User: Which surface does this nanobody cover on its target, a polymerase nucleotidyl transferase domain-containing protein from Alphaproteobacteria?

Target: MTSRLAPVLDELRRAAPDLQRRGIVHAGVFGSVARGDERPDSDIDIVIEYDVERIGDILDLVTVADAIGGMVRRRLPGSRVDVADACMLRPPVRAAVQRDAVYAF

Starting nanobody: EVQLVESGGGLVQPGGSLRLSCVGSGRLSDMIITGWYRQAPGQEPEFLARIVDSGTTRYADSVKGRFTISRDLAKSTVYLQMDYLKPEDTAVYYCNAPARYERNIAWGQGTQVTVSS

This is the structural model for those sequences.
């Protein structure tokens, strides 16, 4: 099975200038896709880090996450995409990100 | 889960002041970023102000110079001080914050502010 890691990283890197303008300072993939042990039905787990100082309207947090999910699903149709904010992670998920994450930027 | 409760609304004359409070469910991590919005009947919700955990604030142009957002971390409370109130400030005022571990936004039930003679 061809890994989904490279296509997702490519999408994030291509979008990096726009995402950075919208307040995202880092974006990467973690979980089974990042480890290389994903199943076909595995979620694509994306982690993002905001510069909270640049966030104006709090509702914009939802809009940016949805945009990332949409761009990844356009590149990989049928994928289930989870976008997680690094600042809001539960401890086990934070540990997984620290171990596994492969950053586009 | 995050629960938010607004208070401090009421009836006030034009030119008057009110201080609104937004109390979180006692978890400091849930106050990383907190915002205030208002909604008048038949209108879209309007962003007013937000404060981040560093203390940095941002305001909508419509309220700059009249409203001040602040916080007391010991009480898990965020405040909106509203000065020089005008009839057009009449609305239900809501605080919100991102829900912990999810993209959902937590909202309070709202507090009514009425500016009238």
């Amino acid at each position: 099975m061809t890994s989904r890691l490279a296509p997702v990283l490519d999408e994030l890197r291509r979008a990096a200038p726009d995402l950075q303008r919208r307040g995202i300072v880092h974006a990467g993939v973690f979980g089974s896709v990042a480890r290389g042990d994903e199943r076909p039905d595995s979620d694509i787990d994306i982690v993002i880090e905001y510069d909270v100082e640049r966030i104006g309207d709090i509702l914009d947090l939802v809009t940016v996450a949805d945009a990332i999910g949409g761009m990844v699903r356009r590149r990989l149709p049928g994928s289930r995409v989870d976008v997680a904010d690094a600042c809001m992670l539960r401890p086990p998920v934070r540990a997984a990100v620290q171990r596994d994450a492969v950053y586009a930027f | 889960e995050v629960q938010l409760v607004e208070s401090g609304g009421g009836l006030v004359q034009p030119g008057g002041s009110l201080r609104l409070s937004c109390v979180g469910s006692g978890r400091l991590s849930d106050m990383i970023i907190t915002g205030w919005y208002r909604q008048a009947p038949g209108q879209e919700p309007e962003f007013l102000a937000r404060i981040v955990d560093s203390g940095t604030t941002r305001y909508a142009d419509s309220v700059k110079g009249r409203f001040t957002i602040s916080r007391d971390l010991a009480k898990s409370t965020v405040y909106l001080q509203m000065d020089y109130l005008k009839p057009e400030d009449t609305a239900v005022y809501y605080c919100n914050a991102p829900a912990r571990y999810e993209r959902n936004i937590a909202w309070g039930q709202g507090t009514q502010v009425t500016v009238s003679s």

Expert: It covers target residues V52 to A65, where acidic and hydrophobic side chains mix, and a second stretch from V83 to R90. Numbering runs sequentially along each chain, without an antibody scheme. All structures and binding changes here come from calculation, not experiment. Each mutant is compared with the parent, the best design so far.

User: Binder R58, in CDR2, rests against target G56. What does R58I do?

Expert: Predicted binding is sharply reduced, and no reliable pose emerges. A short, branched side chain may lack the reach or polarity needed here.

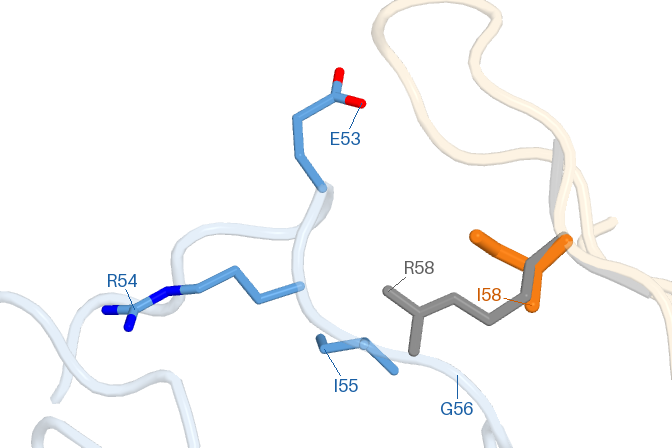
R58I overlaid on the parent's pose by target E53 to G56, with the old side chain gray, the new one orange and target residues blue. Here and below, any dashes link polar atoms that lie close in one sampled model; a bond that most other predictions lack is treated as absent in the text.

User: Y101 in CDR3 lies against target M88, L89 and R90, with a backbone hydrogen bond to M88. How about Y101L?

Expert: The calculation disfavors it and leaves the pose uncertain. Leucine may be a poor substitute for the broad aromatic ring.

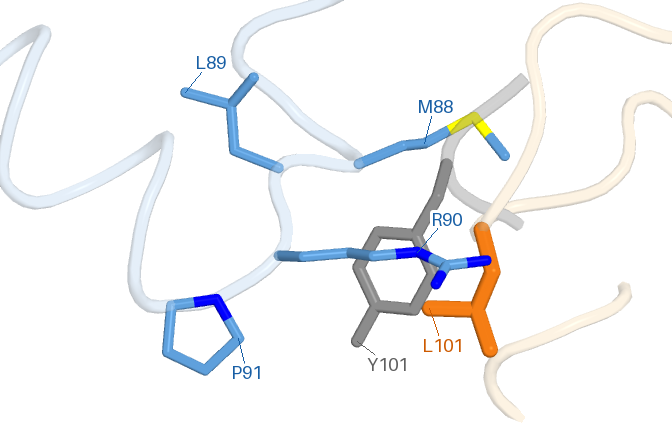
Y101L beside target M88 to P91.

User: N96 in CDR3 only grazes target I58 and L59. And N96W?

Expert: The modelled interaction gets weaker. There is no dependable structure, but tryptophan could crowd this spot.

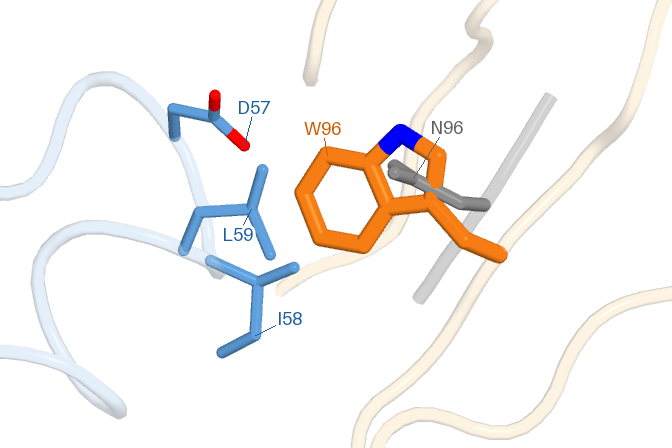
N96W with target D57, I58 and L59.

User: What about G35L in CDR1, where glycine just brushes target I58?

Expert: It is predicted to be deleterious, with no trustworthy pose. Glycine may leave room that I58 needs.

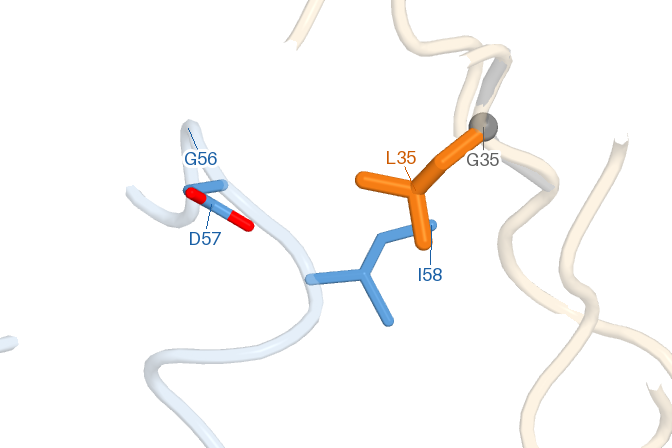
G35L overlaid on the parent's pose near target G56, D57 and I58.

User: What if R58F puts a ring where arginine meets target G56?

Expert: That is predicted to destabilize the complex greatly, and the pose is unresolved. Both hydrophobic replacements fare badly, suggesting that arginine's charge or flexibility matters.

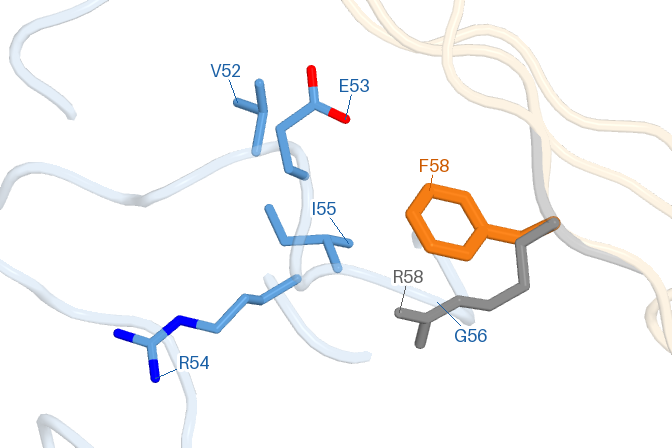
R58F overlaid on the parent's pose along target V52 to G56.

User: R50 in CDR2 hydrogen-bonds to the backbone of target E53 and I55 and touches I58. How does R50N fare?

Expert: Predicted binding is reduced, without a convincing pose. Asparagine is probably too short to bridge those backbone groups.

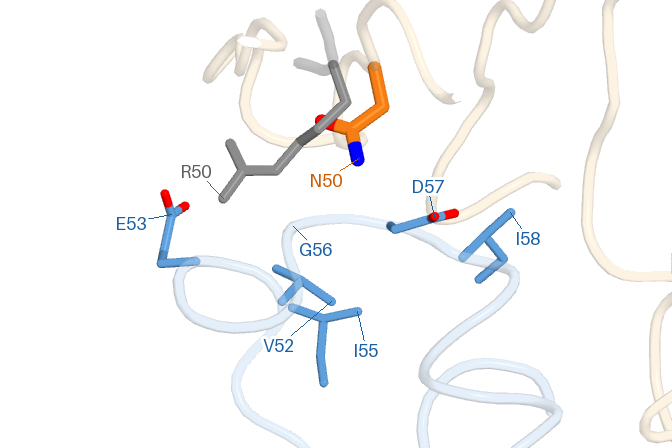
R50N with target residues including E53, I55 and I58.

User: And N96D, at the light contact with target I58 and L59?

Expert: This swap is strongly disfavored by the calculation, and no clear pose results. Aspartate matches asparagine in size, so a charge beside hydrophobic residues is a plausible cost.

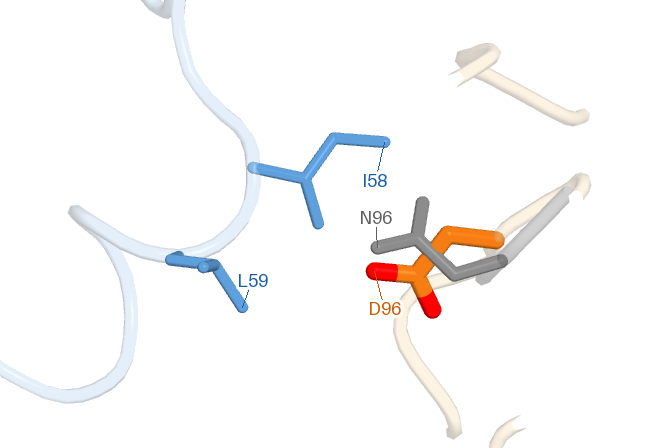
N96D overlaid on the parent's pose near target I58 and L59.

User: A99 in CDR3 scarcely reaches target M88. What happens with A99L?

Expert: It is predicted to be beneficial, and this mutant becomes the parent. Leucine still only skims M88, while binder P98 loses contact with target I58, so the contacts don't explain the gain.

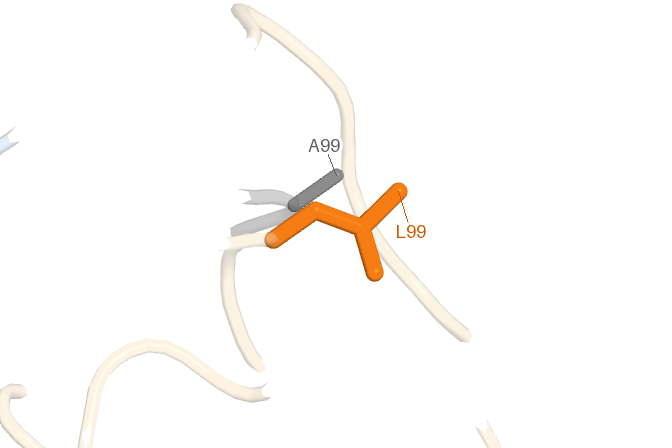
A99L, with no target residue near enough to draw.

User: Y101 now touches target L89 and R90 and retains its backbone bond to M88. What about Y101N?

Expert: The modelled interaction weakens. Yet asparagine keeps those contacts and adds a hydrogen bond to the R90 backbone, and binder P98 regains target I58. Since leucine also fares worse, the ring's broad surface may be what counts.

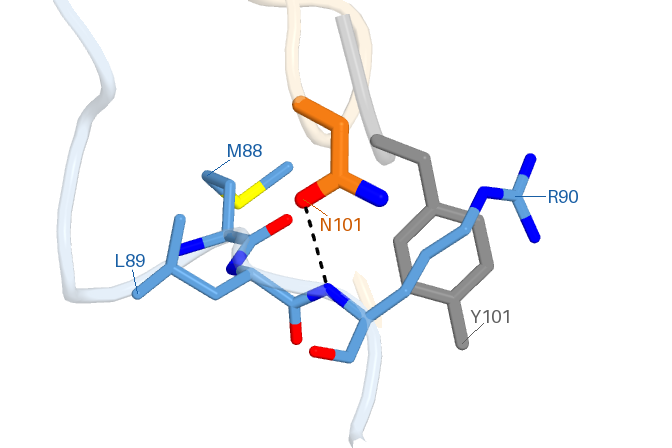
Y101N beside target M88, L89 and R90.

User: R50K keeps the charge of the arginine that bonds to target E53 and I55 and touches I58. What is the result?

Expert: Predicted binding falls steeply, and the pose is uncertain. Charge alone seems insufficient: lysine lacks the flat guanidinium group that spreads hydrogen bonds across several acceptors.

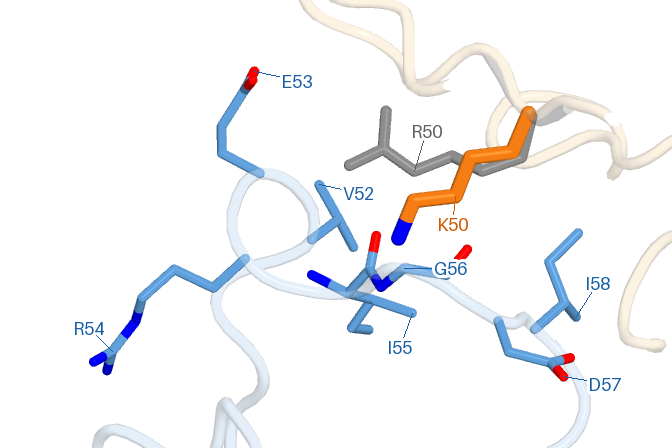
R50K overlaid on the parent's pose along target V52 to I58.

User: And R50N, replacing that same arginine in the A99L parent?

Expert: Here it is predicted to be severely deleterious, again with no reliable pose. Arginine's length and bonding geometry both appear to matter.

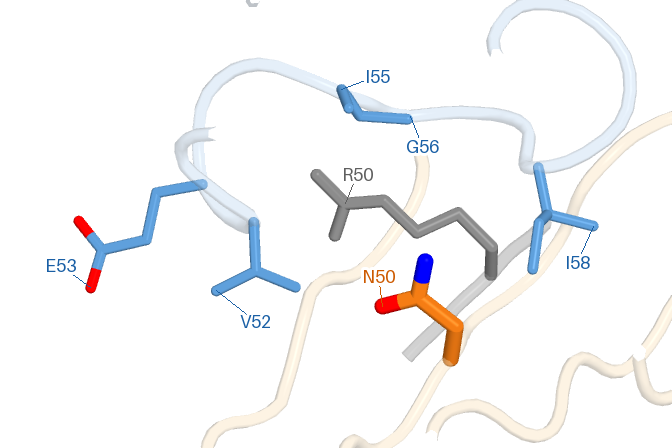
R50N in the A99L background, near target E53, I55 and I58.

User: S54 in CDR2 hydrogen-bonds to target E53. How about S54N?

Expert: The calculation heavily disfavors it and gives no credible pose. The larger amide may not fit where a small hydroxyl meets the glutamate.

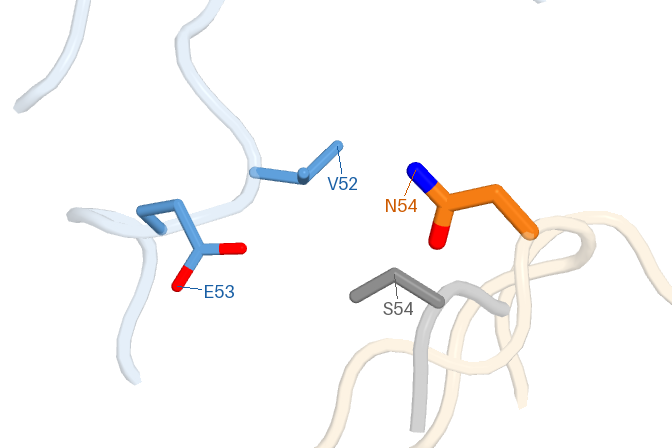
S54N with target V52 and E53.

User: P98 in CDR3 sits against target M88. What does P98K do?

Expert: It is predicted to stabilize the complex greatly, and it joins A99L in the parent. K98 forms a salt bridge with target D85 and leans on I58. Binder R103 gains a salt bridge to target D82, binder I32 meets target C87, and Y101 shifts its backbone bond from M88 to C87. Binder R50 loses contact with target I58, and R103 with target A65. Charge pairing probably helps, and removing proline may let the loop resettle.

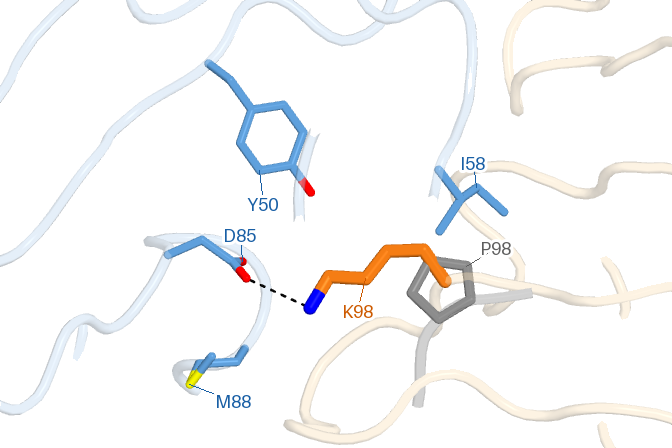
P98K among target Y50, I58, D85 and M88.

User: I33 in CDR1 nestles against target V52, I55 and I58. And I33M?

Expert: It is predicted to be neutral, so the parent stays. Methionine keeps I55 and I58 and trades V52 for D57, while binder R58 gains contact with target G56. A flexible hydrophobic chain seems to serve about equally well.

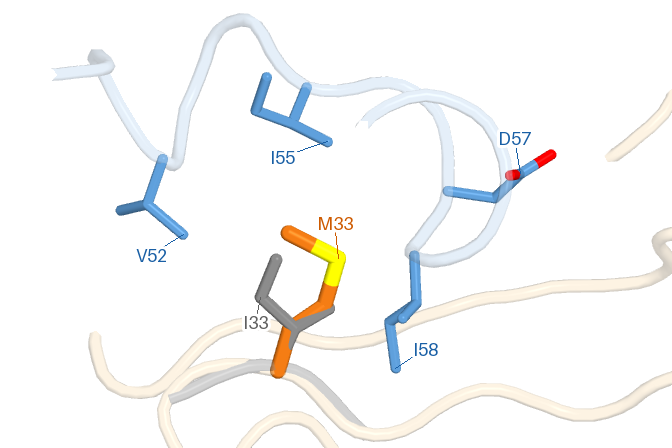
I33M with target V52, I55, D57 and I58.

User: I105 in CDR3 now touches target I58. What about I105L?

Expert: The modelled interaction gets stronger, and the swap is carried forward. Leucine touches both I58 and V62, so branching farther from the backbone probably suits this hydrophobic helix face.

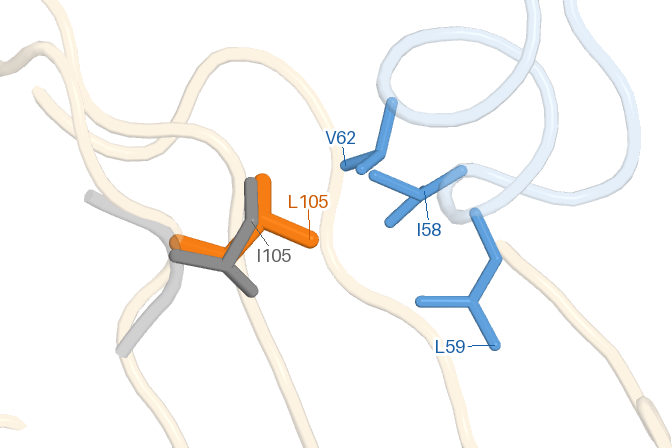
I105L beside target I58, L59 and V62.

User: What does I33F do at the contact with target V52, I55 and I58?

Expert: Predicted binding is greatly reduced. Phenylalanine keeps all three contacts and adds D57, so lost contacts aren't the explanation. Methionine reaches D57 without penalty, which suggests the rigid ring is hard to accommodate.

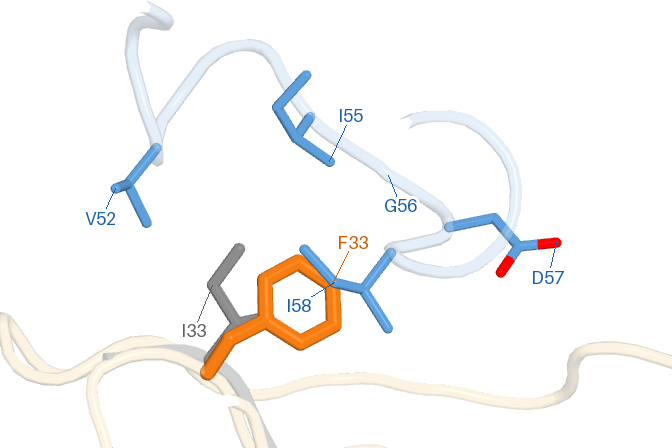
I33F with target V52 and I55 to I58.

User: Which design comes out best?

Expert: P98K/A99L/I105L, with a confidently modelled interface and predicted binding far better than at the start.

Its sequence: EVQLVESGGGLVQPGGSLRLSCVGSGRLSDMIITGWYRQAPGQEPEFLARIVDSGTTRYADSVKGRFTISRDLAKSTVYLQMDYLKPEDTAVYYCNAKLRYERNLAWGQGTQVTVSS

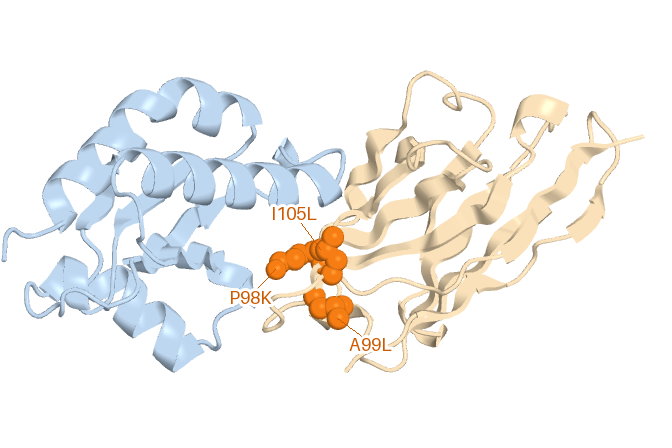
The final complex, target pale blue and binder pale orange, with changed side chains as orange spheres.

User: What does this target want from a binder?

Expert: The predictions favor positive charge facing the target's acidic strand, with binder K98 pairing with D85 and R103 with D82. Along the target's E53 to G56, they favor arginines at binder positions 50 and 58 and a small hydroxyl at 54.

The target's hydrophobic patch around I58 suits binder isoleucine or methionine at 33 and leucine at 105. Tyrosine is preferred at 101, against target L89 to P91, and leucine at 99 for unclear reasons. Framework Y37, F47 and W107 also cover target G56 to L59, though no swap tests them.

The calculations argue against a ring at binder position 33, bulk at 35 or 96, negative charge at 96, asparagine at 54, and hydrophobic replacements at 58. Even lysine is disfavored in place of R50.